# Editing a nanobody against UreG

The target is the urease accessory protein UreG from Actinomycetes.

Target sequence: MPPHLIDGEPHDHAHDRPKRQRTPGEPLRIGIGGPVGSGKTALVAALCKQLREELSLAVLTNDIYTTEDADFLRRHAVLPDERITAVQTGGCPHTAIRDDITANLDAIDDLIAANPPLDLILVESGGDNLTATFSSGLIDVQIFVIDVAGGDKVPRKGGPGVTYSDLLVVNKTDLAPLVGADLGVMERDAAKVRQGRPTALISLTDDPAATPVLAWVREQLAAIAEADRHGAASGIAH

Starting nanobody sequence: DVQLQASGGGSVQAGGSLRLSCVASQNISKFYLLGWYRQVPGSQRERVALIRLLRITYAGSVEGRFTISRDNAKNSIYLQMNNLKPEDSAVYYCRAAAVEDYWGQGTQVTVSS

Predicted complex (target, then binder):
């Protein structure tokens, strides 16, 4: 008798999902999510520009109806065209990164096969709201990007991306005076809901290199580098 | 806060060999990137050889002649340079990167024809 699936509405259990078990030598997969207009694609571009001379990296975008994010990255020449690909998600972009990740997994396999060896893959979510997060079966760690244009109450409202992302990025901090957002409030409220998970407040206008985010990414790379060498160096004499 | 001390440079005739060493003041297992770069006066510093994660890459001009390696127990990175050519003459710098990016002081390699 086949197992009976439990009927019910999808539950967002991003914090409860089993982590993907990364094998030594596989590229690190970083998810970059957040609402439309938060600056996700610009952040992806900044990271690519900063890392492309020292790492082999690729980008996978999840575009709703077009290839607009991939076209932006190609137009800005952040990587060779073969290192940038798009999954068109149609009307349900959060499903593609959370519930039915097959298209993203296939695209990742294609990127790896076409560009050996890869060190890092950046997976950008398509659209569109504060509740969309990446399946832990798709990515190793995830960044969630919000901005100050939504006001300084967004971190306090929480949600899976704000609460459980491995890094929260509050972008467009240069706009805070113009929109009446209090960055201190945003930072304090993020700290309350995130239970020690880091938050970076940035302006890609003022800091095009996204320095705090770049530092966090390098920290993730260093952690897997040590873990990978541990598995490869087993049995070496003292 | 991490110091890299490069050594092993010198003068050698074309076809000769040298072995460069770079000793770190801290454990090198924490770095995702270790490497050697070189610079001729008036030019930009260029990549020679990198260890990144589990992968090793070389500049095309040195592939097959140079070998990068590491010894975690000695906190050291090496560059074995064989079949040296006059165009390999440069100051060689080691690099280690994690959250922060560290460079050695350089060691001069001079290859005479």
């Amino acid at each position: 008798m086949p197992p009976h699936l439990i009927d019910g509405e999808p539950h967002d259990h991003a914090h409860d999902r089993p982590k993907r078990q990364r094998t030594p030598g596989e590229p690190l997969r970083i998810g970059i999510g957040g609402p439309v207009g938060s600056g996700k694609t610009a952040l992806v571009a900044a990271l690519c520009k900063q890392l492309r001379e020292e790492l082999s990296l690729a980008v996978l975008t999840n575009d709703i109806y077009t290839t607009e994010d991939a076209d932006f990255l190609r137009r800005h020449a952040v990587l060779p065209d073969e290192r940038i690909t798009a999954v068109q998600t149609g009307g349900c972009p959060h499903t593609a990164i959370r519930d039915d990740i097959t298209a993203n997994l296939d695209a990742i396999d294609d990127l790896i096969a076409a560009n050996p060896p890869l060190d890092l893959i950046l997976v950008e979510s398509g659209g569109d709201n504060l509740t969309a997060t990446f399946s832990s079966g798709l990515i190793d760690v995830q960044i969630f990007v919000i901005d100050v244009a939504g006001g300084d109450k967004v971190p306090r409202k929480g949600g899976p991306g704000v609460t459980y992302s491995d890094l929260l990025v509050v972008n467009k901090t240069d706009l805070a005076p113009l929109v009446g957002a209090d960055l201190g409030v945003m930072e304090r409220d993020a700290a309350k809901v995130r239970q020690g998970r880091p938050t970076a407040l940035i302006s890609l206008t003022d800091d095009p290199a996204a320095t705090p985010v770049l530092a966090w990414v390098r920290e993730q790379l260093a952690a897997i580098a040590e873990a990978d060498r541990h598995g490869a160096a087993s049995g070496i004499a003292h | 806060d991490v110091q890299l001390q490069a050594s092993g440079g010198g003068s050698v005739q074309a076809g000769g060999s040298l072995r460069l060493s770079c000793v770190a003041s801290q454990n090198i297992s924490k770095f995702y990137l270790l490497g050697w770069y070189r610079q001729v006066p008036g030019s930009q510093r260029e990549r020679v050889a990198l260890i990144r994660l589990l992968r090793i890459t070389y500049a095309g001009s040195v592939e097959g002649r140079f070998t990068i390696s590491r010894d975690n127990a000695k906190n050291s990175i090496y560059l074995q340079m064989n079949n040296l050519k006059p165009e390999d003459s440069a100051v060689y710098y080691c690099r280690a990167a994690a959250v922060e990016d560290y460079w050695g002081q350089g060691t001069q390699v001079t290859v005479s024809s």

All structures and effects described here come from computation, not from experiment.

## Round 1: L54Y

The starting design is the first template. Its CDR2 residue L54 (numbered sequentially along the chain) rests against the target's P24, D228 and R229. For the L54Y variant, the predicted affinity declines sharply. The nanobody can no longer be placed reliably, perhaps because tyrosine is too large for the space between the P24 loop and the helix bearing R229. L54 stays.

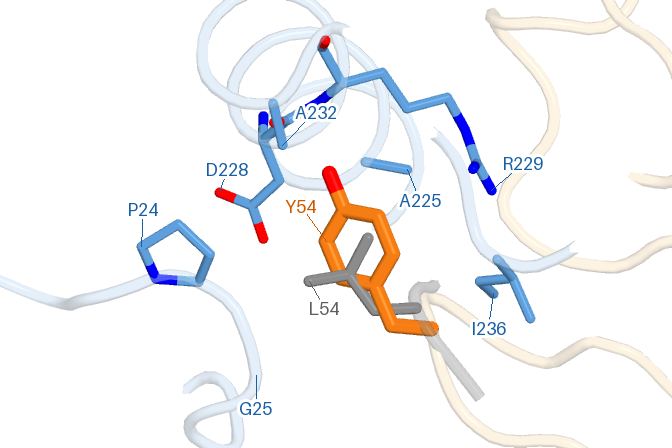
L54Y near target P24, D228 and R229, with the old side chain gray, the new one orange and target residues blue. These views use one predicted model apiece and draw its polar contacts as dashes; only those that persist from model to model count as bonds in the text.

## Round 2: S29N and L53F

Binder S29, in CDR1, forms a backbone hydrogen bond with target R229, while L53, in CDR2, lies against target D119, I224 and A225. The predicted consequence of S29N with L53F is greatly strengthened binding.

N29 only grazes A225, E226 and R229. F53 keeps the leucine's partners, adds L55 and L221, and makes a backbone hydrogen bond to R229. The ring plausibly fills this mostly hydrophobic patch better, although neither edit is tested alone. Both enter the template.

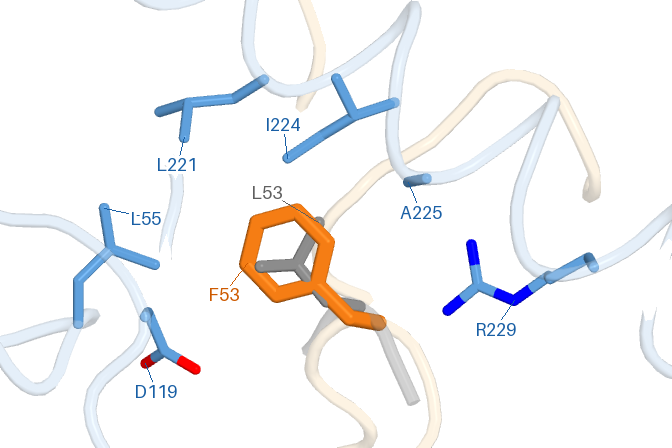
L53F among target L55, D119, L221, I224, A225 and R229.

## Round 3: V99P

In CDR3, binder V99 leans on E219 of the target helix. Versus the template, V99P is predicted to bind far worse. No dependable binding mode emerges. Proline restricts the backbone and lacks an amide hydrogen, so it may distort the loop. The edit is dropped.

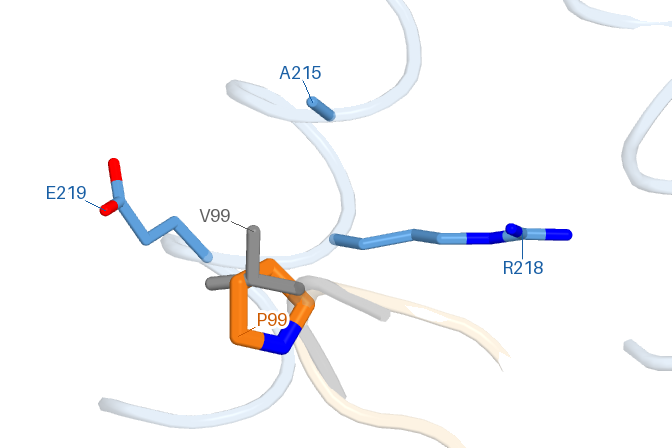
V99P beside target A215, R218 and E219.

## Round 4: N29K

Binder N29 makes only glancing contact with target A225, E226 and R229. With N29K, the nanobody is modelled as a much looser binder than the template. K29 gains a backbone hydrogen bond to R229, which does not explain the decline. Repulsion between the positively charged lysine and arginine is one possibility. N29 remains.

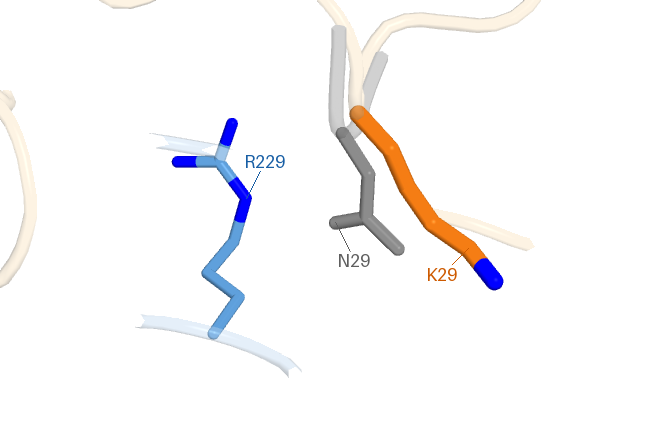
N29K next to target R229.

## Round 5: A97I

Binder A97, in CDR3, has no lasting contact with the target. Grafting A97I onto the template improves its predicted grip.

I97 reaches target E54 and R218, whose side chains offer nonpolar stems beneath their charged tips. Meanwhile, binder Y32 stops packing against E54, and binder R95 loses its salt bridge to that residue. The added packing appears to outweigh these losses, and A97I joins the template.

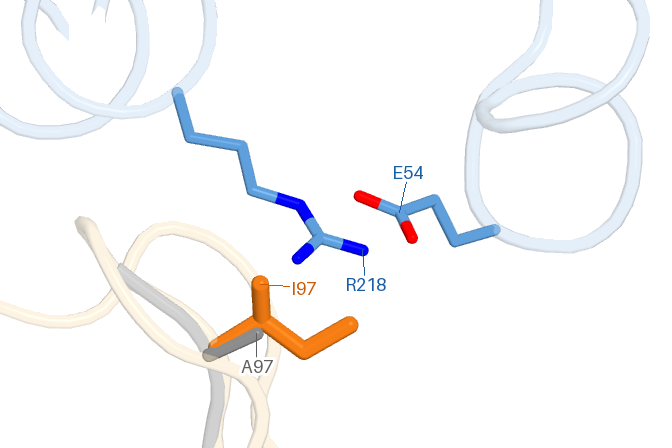
A97I with target E54 and R218.

## Round 6: Y32R

Binder Y32, in CDR1, hydrogen-bonds to target E54 and R218 and nestles against L55, R218, L221 and A222. For the Y32R variant, the computed affinity falls steeply, and the placement becomes uncertain. Tyrosine probably suits this site because it offers a ring to the hydrophobic residues and a hydroxyl to the charged ones. Arginine removes the ring and could repel R218. Y32 is kept.

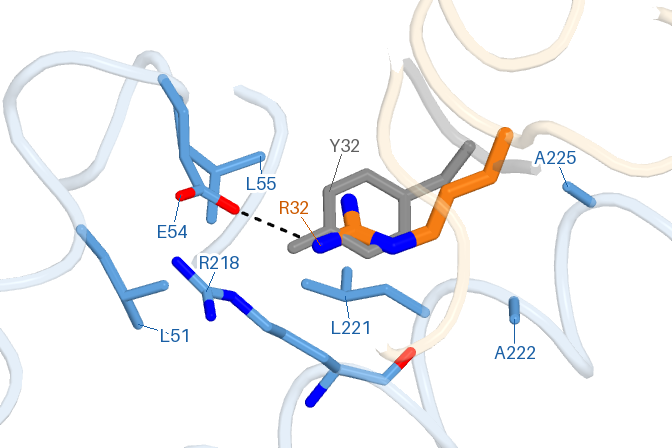
Y32R among target E54, L55, R218, L221 and A222.

## Round 7: I97S

Binder I97 sits against target E54 and R218. The expected consequence of I97S is greatly weakened binding.

Serine scarcely reaches either residue. Binder Y32 and R95 recover their packing and salt bridge with E54, and binder D101 no longer lies close to that like charge, yet these changes do not compensate. Since isoleucine outperforms both alanine and serine, nonpolar bulk seems to matter here. I97 stays.

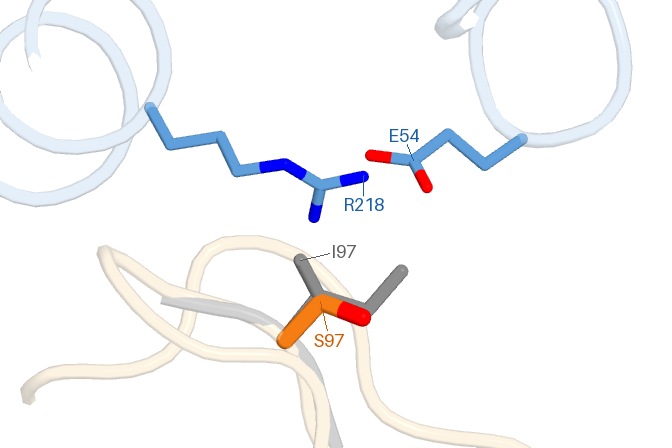
I97S with target E54 and R218.

## Round 8: R52W and F53Q

In CDR2, binder R52 lies against target L55 and forms a salt bridge with D119. Its neighbour F53 covers L55, D119, L221, I224 and A225, with a backbone hydrogen bond to R229. Versus the template, R52W with F53Q is predicted to bind much worse.

The complex has no trustworthy arrangement. Tryptophan may crowd the loop, or glutamine may be too polar for the hydrophobic patch, but the two effects cannot be separated. Neither edit is retained.

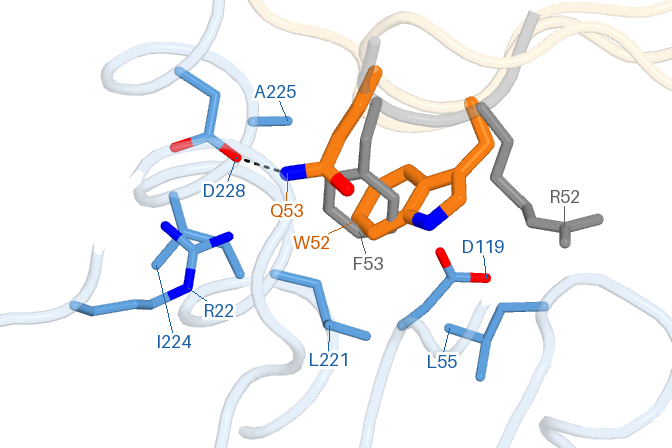
R52W and F53Q near target L55, D119, L221, I224 and A225.

## Round 9: R52G

This edit removes the side chain of binder R52, which contacts target L55 and pairs with D119. The resulting nanobody is predicted to be a far looser binder than the template, and its position on the target is unresolved. Glycine gives up both charge and bulk and adds backbone flexibility, so this round alone cannot show which change matters. The template is unchanged.

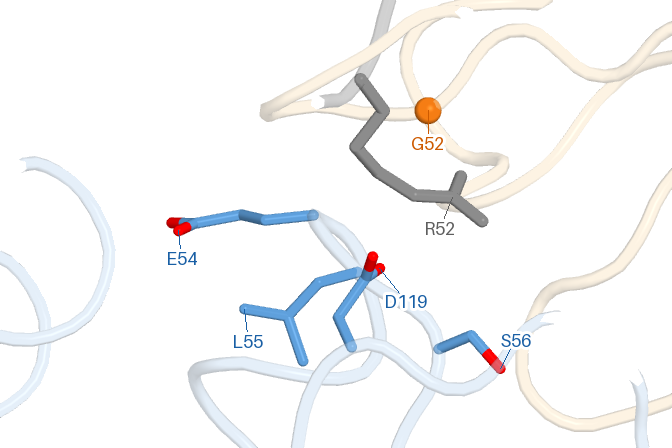
R52G beside target E54, L55, S56 and D119.

## Round 10: F53Y and V99Y

Binder F53 occupies the patch around target L55, L221 and I224, while V99 touches target E219. Grafting F53Y and V99Y onto the template greatly loosens its modelled grip, leaving no reliable picture of the contacts. A hydroxyl at position 53 may be costly to bury, or a ring at 99 may not fit. Either could be responsible, and both edits are discarded.

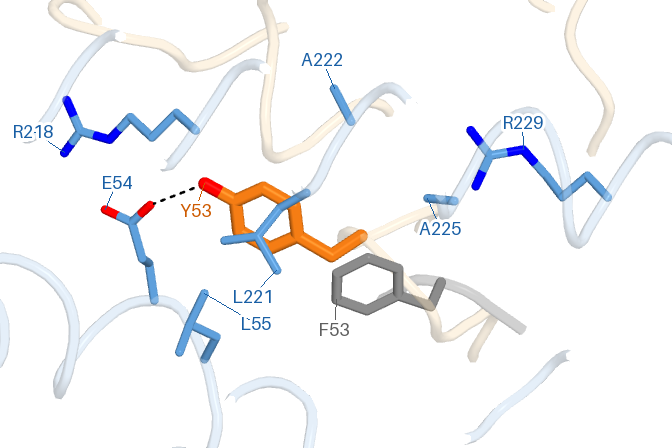
F53Y near target L55, L221, A225 and R229.

## Round 11: V99N

Binder V99 rests on target E219. For the V99N variant, the predicted affinity holds about steady. Asparagine keeps that contact, although binder Y32 loses its hydrogen bond to target R218. Position 99 evidently need not be hydrophobic, which suggests that proline's difficulty lies in its backbone geometry. With no clear gain, the template keeps V99.

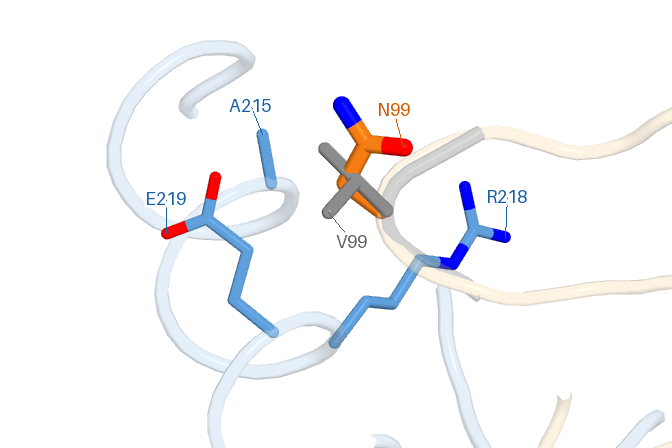
V99N beside target A215, R218 and E219.

## Round 12: F53R

The ring of binder F53 spans target L55, D119, L221, I224 and A225. The computed consequence of F53R is severely weakened binding, with no settled orientation on the target. Although acidic D119 is nearby, the site is largely nonpolar, and a charged group is probably a poor substitute for the ring. F53 stays.

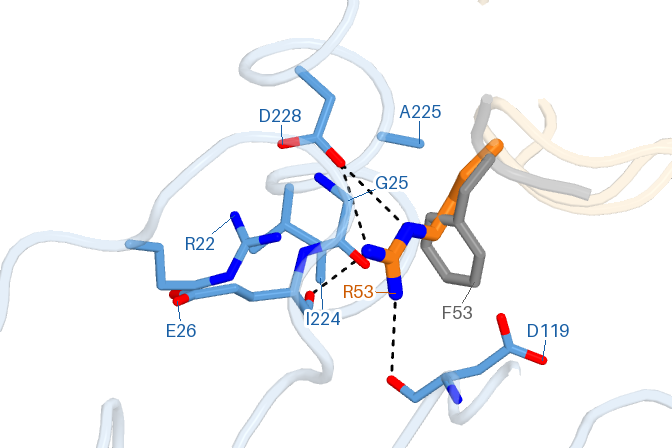
F53R near target D119, I224, A225 and D228.

## Round 13: R52V

Binder R52 packs against target L55 and D119, forming a salt bridge with the latter. Versus the template, R52V is predicted to bind about equally well.

Valine only brushes E54, L55 and D119, and binder R55 loses its hydrogen bond to the backbone of target G25. The salt bridge at position 52 thus appears dispensable, so glycine's decline more likely reflects lost bulk or added flexibility. R52 remains in the template.

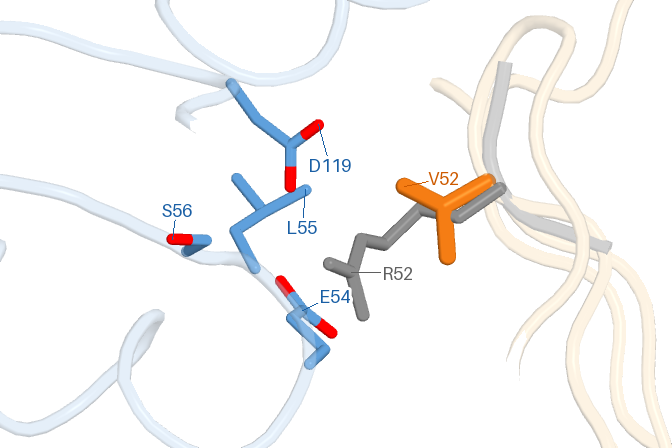
R52V beside target E54, L55, S56 and D119.

## Round 14: R52L

Leucine now replaces binder R52, with its contact to target L55 and its salt bridge to D119. The R52L nanobody is predicted to be a tighter binder than the template.

Like valine, leucine makes only light contact with E54, L55 and D119. Hydrogen bonds also disappear between binder Y32 and target R218, F53 and R229, and R55 and G25. The contacts therefore do not explain the gain. Leucine may instead support a favorable CDR2 shape. R52L is carried into the template.

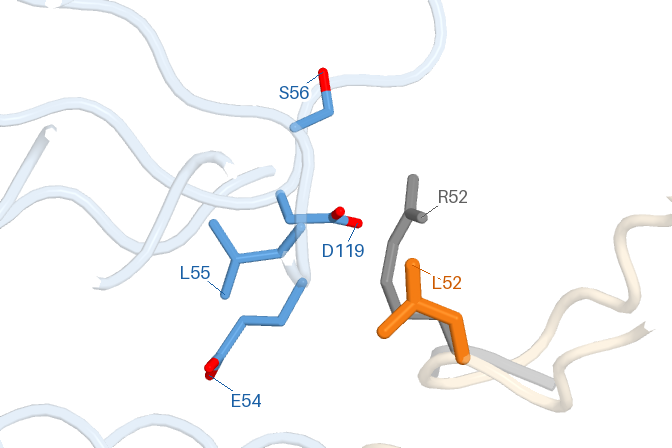
R52L beside target E54, L55, S56 and D119.

## Round 15: R55W

Binder R55, in CDR2, lies against P117 and forms a salt bridge with D119, both in a target loop. Grafting R55W onto the template drastically loosens its predicted grip, and the binding mode becomes doubtful. With leucine at 52, R55 is the remaining charged partner of D119. Losing that pairing, or accommodating a bulky ring, could account for the decline. R55 is kept.

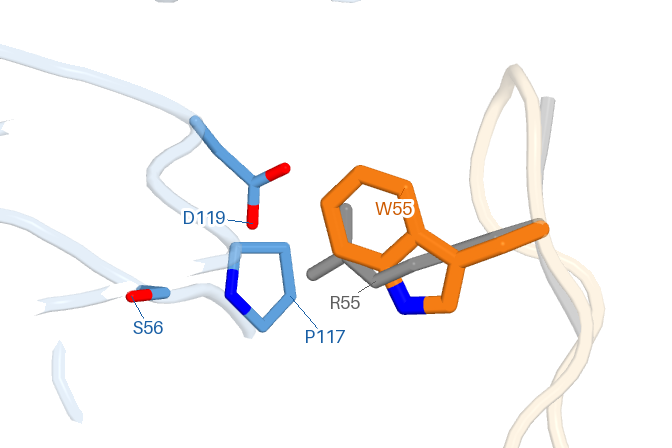
R55W, laid onto the template's pose, near target S56, P117 and D119.

## The resulting design

The best design carries S29N, R52L, L53F and A97I. It is predicted to bind far better than the starting nanobody, and its interface is modelled with confidence.

Final sequence: DVQLQASGGGSVQAGGSLRLSCVASQNINKFYLLGWYRQVPGSQRERVALILFLRITYAGSVEGRFTISRDNAKNSIYLQMNNLKPEDSAVYYCRAIAVEDYWGQGTQVTVSS

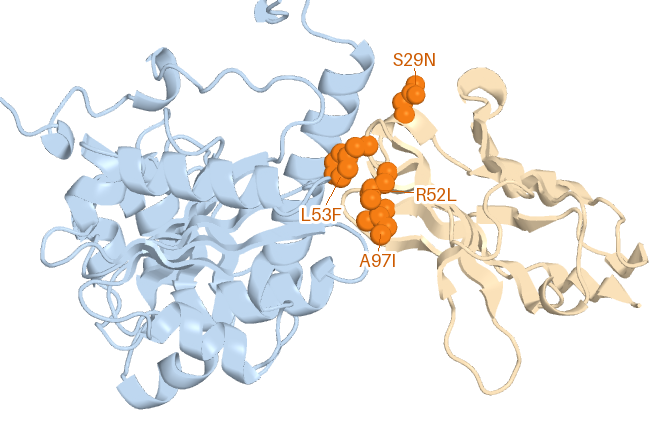
The final complex, with the target pale blue, the binder pale orange and side chains that differ from the start shown as orange spheres.

## What UreG wants from a binder

The predictions favor covering the target helix from R218 to R229, and the loops beside it, with well-fitted aromatic and aliphatic side chains. Binder Y32 carries the contact with target L55, L221 and A222 while hydrogen-bonding to E54. Phenylalanine at 53 suits target L221, I224 and A225, although its benefit is seen only together with S29N. Leucine at 54 fits against target P24, D228 and R229, and isoleucine at 97 supplies nonpolar bulk against E54 and R218.

Charge is favored selectively. Arginine at binder position 55 pairs with target D119, whereas position 52 does best with leucine and tolerates valine or arginine. Position 99 accepts valine or asparagine, and position 29 prefers asparagine to lysine.

The predictions disfavor introducing positive charge at 29, 32 or 53, large rings at 54 or 55, glycine at 52, serine at 97 and proline at 99. On this surface, they suggest that a good nonpolar fit can be worth giving up a salt bridge.